# Tuning a minibinder against 8-oxo-dGTP diphosphatase

The target was 8-oxo-dGTP diphosphatase from Planctomycetia.

Target sequence: MAYPQMIAPTFTRKKLGPPSLHPLESQVVVRPPTAIAIAVIEQGQQLLIGPRPDNLPLGGRWEFPGGKVEPGETPPEAAVRECLEETGLAIEVSHVLGRHRHEYEHDHVDLYFYACRTVDASAQPKAPFQWVPRMQLAEYRFPEANREIVLQLLAQA

Starting binder: MDKAFKEILDNYAKTAPDDAEFLRKAVESGEKYNEEELRRILRVLAIMSVLIEAEEEKRGGEPLVGAKKFLKESQERFARQLKEVREAKQ

Here is the predicted structure of the unmutated complex.
């Protein structure tokens, strides 16, 4: 079972970017953002969330299933794969809820949030994921990067 | 109304003026509301809970005790009304 992890800073640069009239301006070493795909799964008026492991950054906060997009897969495919790995649930992506770029001091992440539904409404998620009534999302602390989505979900109630 | 709660609600009104005004009127009066109105009030209070926590984070984690107390008291008041309205329909 894998939870999303904060990207550890790595000093990697493939090749210099294209030249420009002002080399410094166009040759700034920019690490491409890490793509994180997140499955916002709704069943009735309930959303699937679980606590982040204590040994990860922001441990003790709550999150939706998700993780890094791997080479050769799209973000929606990653959301489906990560959800199956972490929760055991098979899901379908309905649409994009939002895309947020979040910048840490040494890293950049692109967060892709997908509205999803379960393929089998009777399937139960693996612990520690649990169904939470939409209105009760406000009782859980989420990472700052998730706040706008949480507010959006609360506004839909 | 608690001062910090009011400030956060005023800021929220910039993006959701109708819901913010509805909540302001509800918490400032002793009126009774129907089920649809109570669900709306409780929804906006849930949003205020998230916004209060966001403001606490911006202040380095300093708790907004007055705002949280006012929020809790308001939630209890309107949840009680909702329970009463639902029981009257049974």

Nothing here was measured at the bench; every structure and every effect on binding is a model's prediction.

## 1. Y12F

We began with Y12F, in the binder's first helix, and the design ranked about the same. Neither tyrosine nor phenylalanine made steady contact with the target, so removing the hydroxyl apparently mattered little. We kept Tyr12.

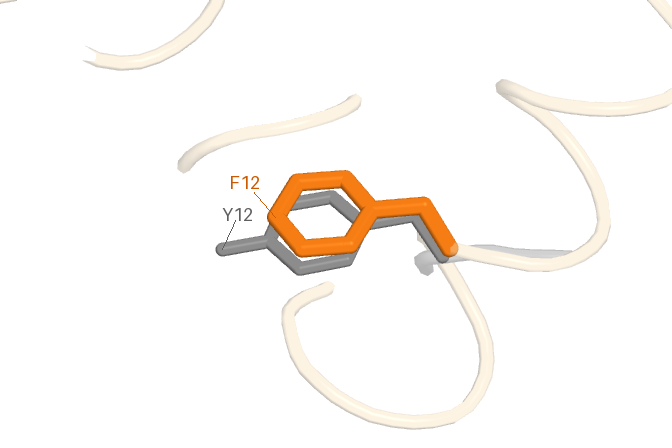
Y12F, with the old side chain gray and the new one orange; target residues, blue in these close-ups, are too distant to appear. These views use one predicted model apiece and draw its polar contacts as dashes; the text follows the consensus of the predictions, so the two can differ.

## 2. A46V

With A46V, in the binder's third helix, predicted affinity fell sharply. Ala46 had only grazed the target's Met135, Ala138 and Leu154, and the valine variant could not be placed with confidence. Perhaps that gap was too tight for a branched side chain. Alanine stayed.

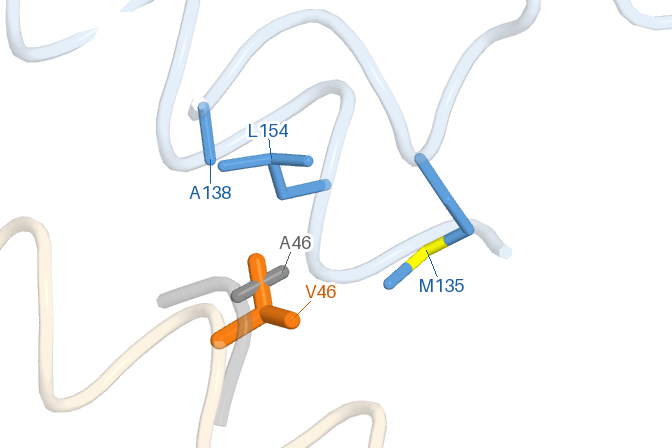
A46V beside target Met135, Ala138 and Leu154.

## 3. E57Y

Further along that helix, E57Y ranked far worse. Glu57 had formed a salt bridge with the target's Arg147. The tyrosine variant bound differently in the model, its ring lying against target Ala35, Val69, Thr74 and Pro75. Losing the acid may have unmoored the original arrangement, and we dropped the mutation.

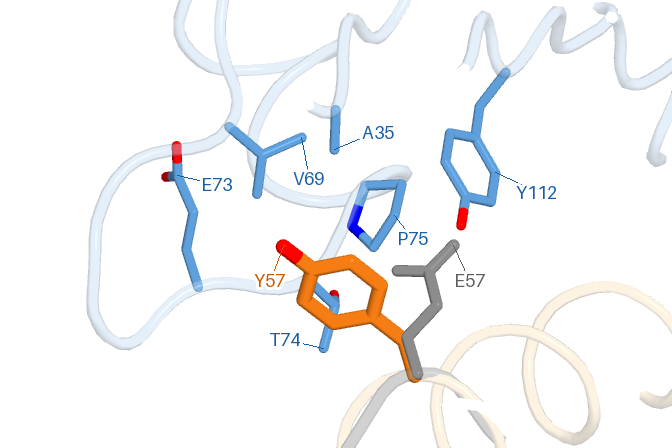
E57Y near target Ala35, Val69, Thr74 and Pro75, with the old binder overlaid on the new pose.

## 4. E57M

At the same position, E57M lowered predicted affinity. Methionine is long and flexible but uncharged: it gave up the bridge to Arg147 and merely brushed the target's Arg61. That suggested this site wanted negative charge, so Glu57 remained.

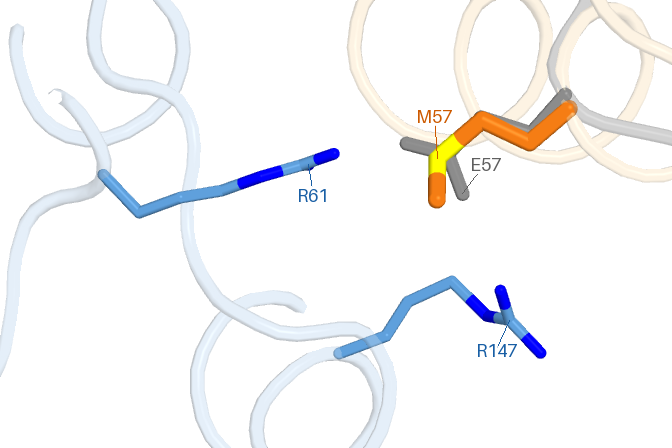
E57M with target Arg61 and Arg147.

## 5. R43K, A46E and E57R

Next came R43K, A46E and E57R together, and the design ranked far worse, with no reliable pose. The binder's Arg43 had rested against target Met135, Leu154 and Ala157. Lysine shortened that side chain, Glu46 brought charge to a greasy patch, and Arg57 put a positive charge where Arg147 had met an acid. Any of these could have hurt; none was kept.

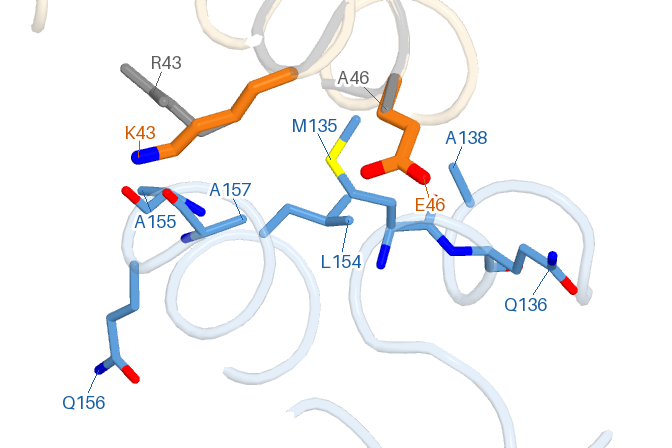
R43K and A46E overlaid on the earlier pose, near target Met135, Ala138, Leu154 and Ala157.

## 6. E56A

E56A left predicted affinity essentially unchanged. Although it sat on the third helix, the binder's Glu56 had no steady partner on the target at this stage, and neither did alanine. We retained the glutamate.

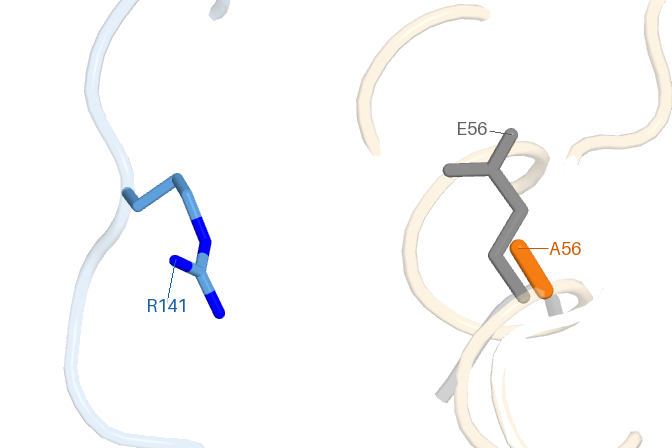
E56A near target Arg141.

## 7. I47F

Predicted affinity dropped steeply with I47F. The binder's Ile47 had nestled against Leu154 and Ala155 on a target helix, whereas phenylalanine gave no trustworthy complex. Both are hydrophobic, so the likely trouble was the size and shape of the ring. Isoleucine stayed.

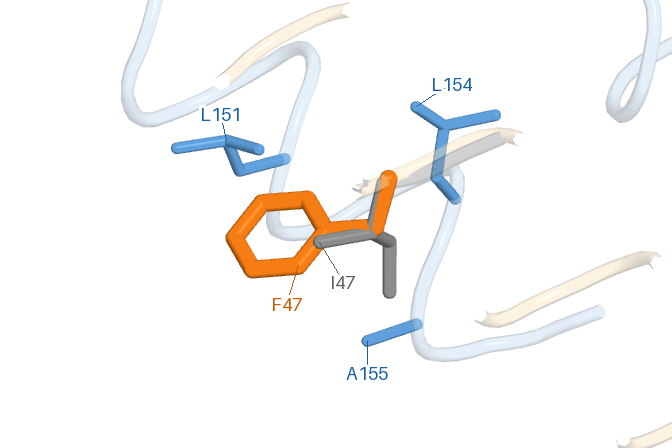
I47F overlaid on the earlier pose, with target Leu151, Leu154 and Ala155.

## 8. L42Y

L42Y, also on the binder's third helix, ranked worse and was set aside. Leucine and tyrosine each made only glancing contact with the target's Met135, so the contacts did not explain the loss.

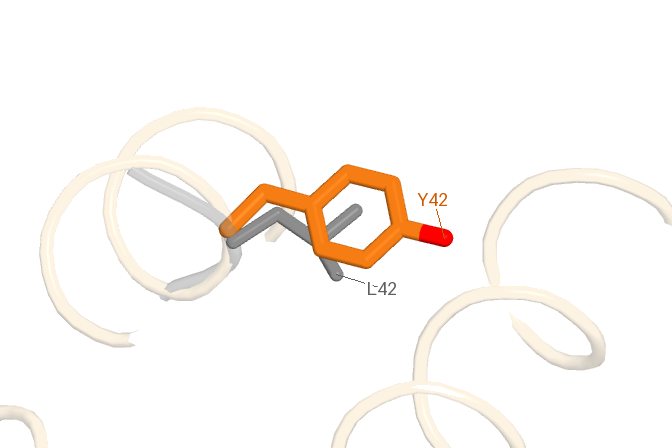
L42Y, with the old binder overlaid on the new pose and no target residue near enough to draw.

## 9. S49Q

With S49Q, predicted affinity rose. The binder's Ser49 had scarcely reached the target's Ala138. Glutamine lay against that alanine and hydrogen-bonded to Glu139, so its extra length and polar tip plausibly both helped. This became the best design so far.

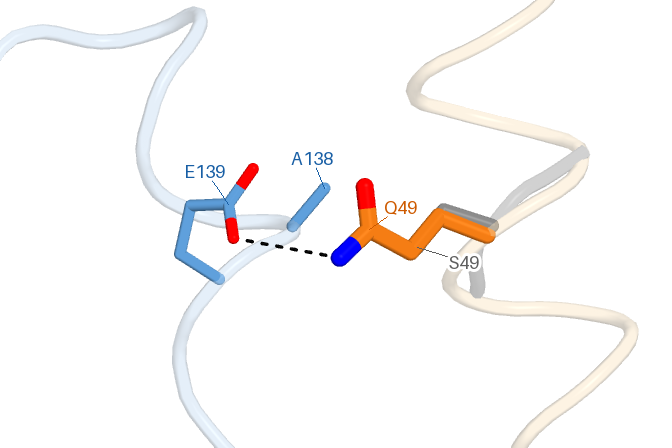
S49Q with target Ala138 and Glu139.

## 10. E53Q

On that background, E53Q ranked better, and we carried it forward. The binder's Glu53 had both leaned on and formed a salt bridge with Arg141, in a target loop. Glutamine kept the packing and lost the bridge. The contacts alone did not account for the gain, but not every modelled salt bridge was worth preserving.

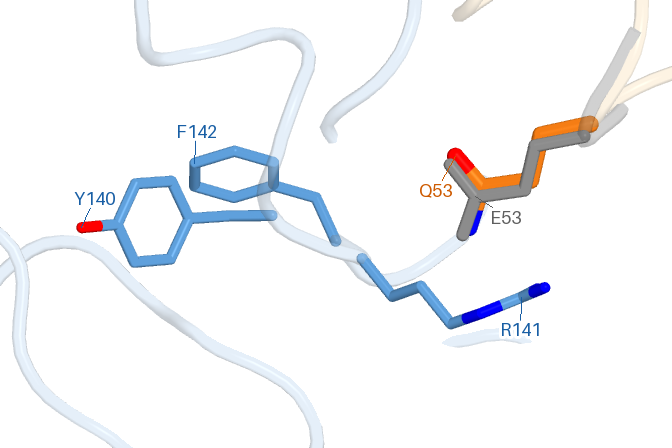
E53Q beside target Tyr140, Arg141 and Phe142.

## 11. R43I, I47L and E57H

The combination of R43I, I47L and E57H ranked far below the best design so far, and its placement was uncertain. It disturbed both ends of the interface: Arg43 and Ile47 had covered target Met135, Leu154, Ala155 and Ala157, while Glu57 had by now paired with Arg61 as well as Arg147. We could not apportion the blame, and kept none of them.

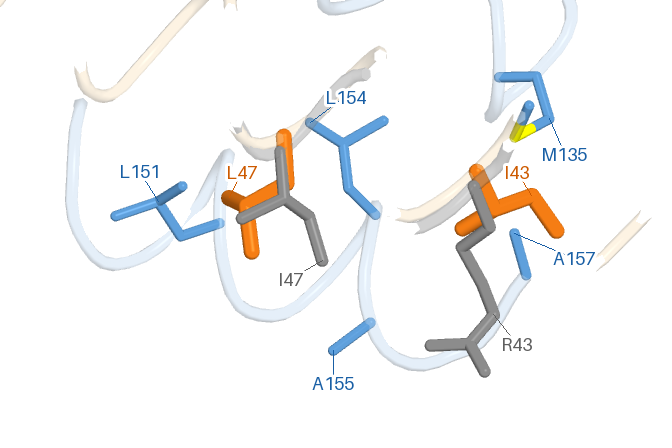
R43I and I47L overlaid on the earlier pose, near target Met135, Leu154, Ala155 and Ala157.

## 12. T15I

Back in the binder's first helix, T15I made no appreciable difference to the ranking. Threonine had no lasting contact with the target, and the more hydrophobic isoleucine found none. Thr15 remained in place.

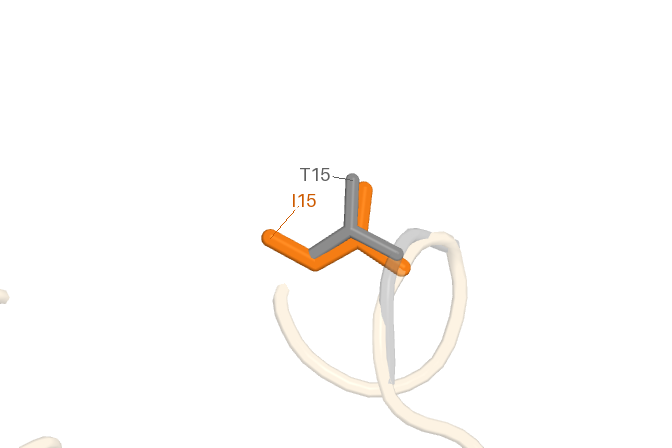
T15I, with no target residue close enough to show.

## 13. E57D

Predicted affinity held steady with E57D. The shorter aspartate preserved the salt bridges to target Arg61 and Arg147 and added one to Arg141. Charge seemed to matter more than length here, though the new bridge brought no clear benefit. The best design so far kept its glutamate.

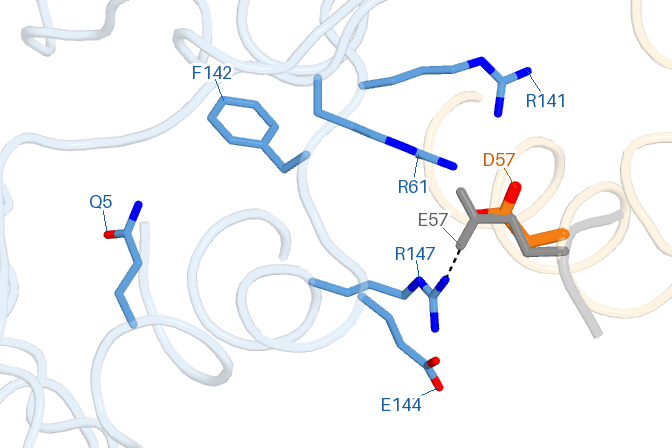
E57D among target Arg61, Arg141 and Arg147.

## 14. Y12F

Y12F, now tried with Gln49 and Gln53 present, again ranked about level and was not adopted. Position 12 still lay clear of the target. Elsewhere, the binder's Gln53 gained a hydrogen bond to the backbone of target Ala138, and Glu56 a salt bridge to Arg141, without moving the ranking.

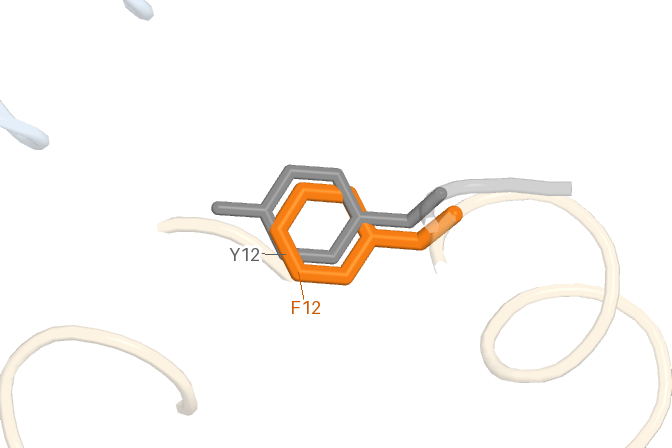
Y12F, with no target residue within drawing range.

## 15. T15I, A54G and E57D

Together, T15I, A54G and E57D raised predicted affinity, giving a new best design so far. Ile15 stayed away from the target. Ala54 had pressed on the target's Arg147, which glycine only skimmed, and Asp57 paired with Arg61, Arg141 and Arg147. The Gln53 and Glu56 contacts from step 14 also reappeared.

Since T15I and E57D had each been neutral alone, glycine may have made room for the shorter acid to settle against the arginines. But A54G was never tested by itself, so the credit belonged to the combination.

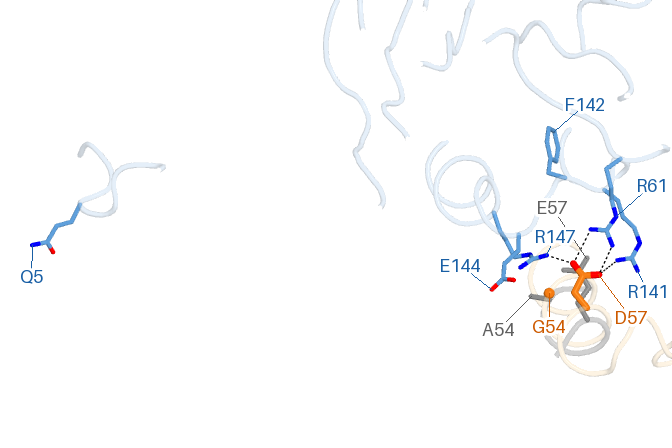
E57D and A54G with target Arg61, Arg141 and Arg147.

## 16. R43Y, Q49I and Q53W

R43Y, Q49I and Q53W sent predicted affinity far down, and all were discarded. Tyr43 lay on target Leu154 and Ala155, giving up Met135 and Ala157, while Ile49 still met Ala138. Trp53 spread over Ala138, Tyr140 and Arg141 but lost the backbone hydrogen bond.

Meanwhile, the binder's Ala46 came off Leu154, Ile47 came off Ala155, and Asp57 approached the like-charged Glu144. The bulkier residues may have shifted the helix out of its seat.

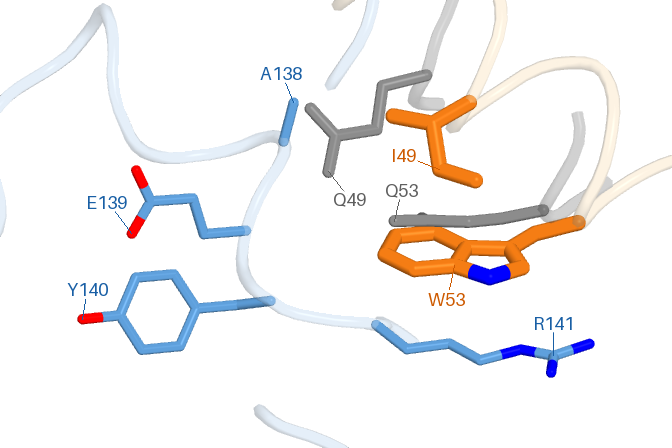
Q53W and Q49I beside target Ala138, Glu139, Tyr140 and Arg141.

## 17. Q49I

Taken alone, Q49I ranked worse, so Gln49 stayed. Isoleucine touched target Ala138 just as glutamine had, but the binder's Ala46 again lost Leu154. A branched side chain may have fitted this spot poorly. The milder drop suggested that the other mutations in step 16 had added harm.

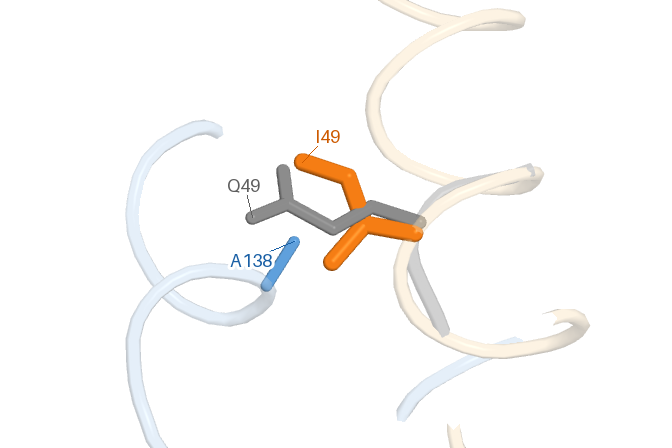
Q49I near target Ala138, with the old binder overlaid on the new pose.

## 18. V50Q, G54A and D57G

Predicted affinity fell with V50Q, G54A and D57G. The binder's Val50 had sat against target Ala138, Arg147 and Leu151. Glutamine left Leu151, touched Val150 and Leu154, and hydrogen-bonded to Arg147 and the backbones of Ala138 and Tyr140. Ala54 regained its contact with Arg147.

However, Gly57 made no salt bridges, Glu56 lost Arg141, and Ala46 and Ile47 both left Leu154. The new hydrogen bonds apparently could not repay those losses, and we kept none of the mutations.

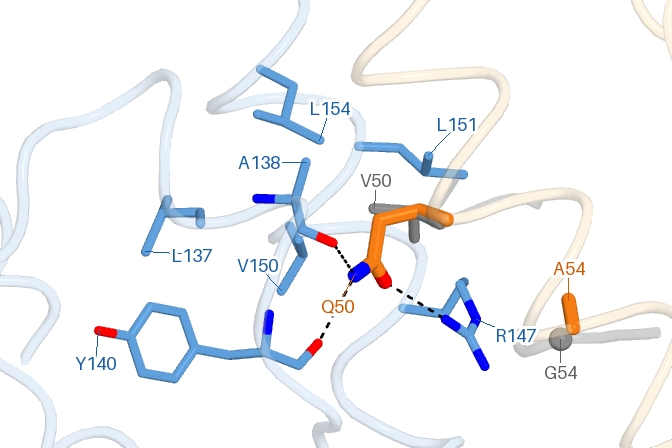
V50Q and G54A near target Ala138, Tyr140, Arg147, Leu151 and Leu154.

## What the predictions favored

The best design overall came from step 15 and carried T15I, S49Q, E53Q, A54G and E57D. It ranked far better than the start, with a confidently predicted interface.

Final binder: MDKAFKEILDNYAKIAPDDAEFLRKAVESGEKYNEEELRRILRVLAIMQVLIQGEEDKRGGEPLVGAKKFLKESQERFARQLKEVREAKQ

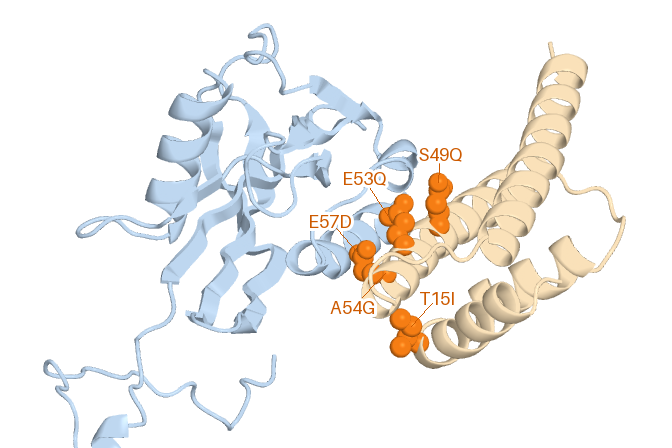
The final complex, with the target pale blue, the binder pale orange and side chains that differ from the start as orange spheres.

The binder's third helix carried the interface. Against the target's hydrophobic patch of Met135, Ala138, Leu151, Leu154 and Ala155, the predictions favored a small Ala46 and aliphatic Ile47, Val50 and Leu51, with Arg43 lying alongside. The evidence was firmest at 46 and 47; Arg43 and Val50 were changed only in combinations, and Leu51 never.

Beside Ala138 and Arg141, the predictions favored neutral, polar glutamines at binder positions 49 and 53. Facing Arg61, Arg141 and Arg147, they favored an acid at 57, with the best result when aspartate accompanied Gly54 and Ile15. Glu56 also paired with Arg141, though its value in that role was never isolated.

They argued against added bulk at 46 or 47, tyrosine at 42, isoleucine at 49, and any loss of negative charge at 57. For this target, a close hydrophobic fit next to a well-placed acid was favored over simply adding contacts.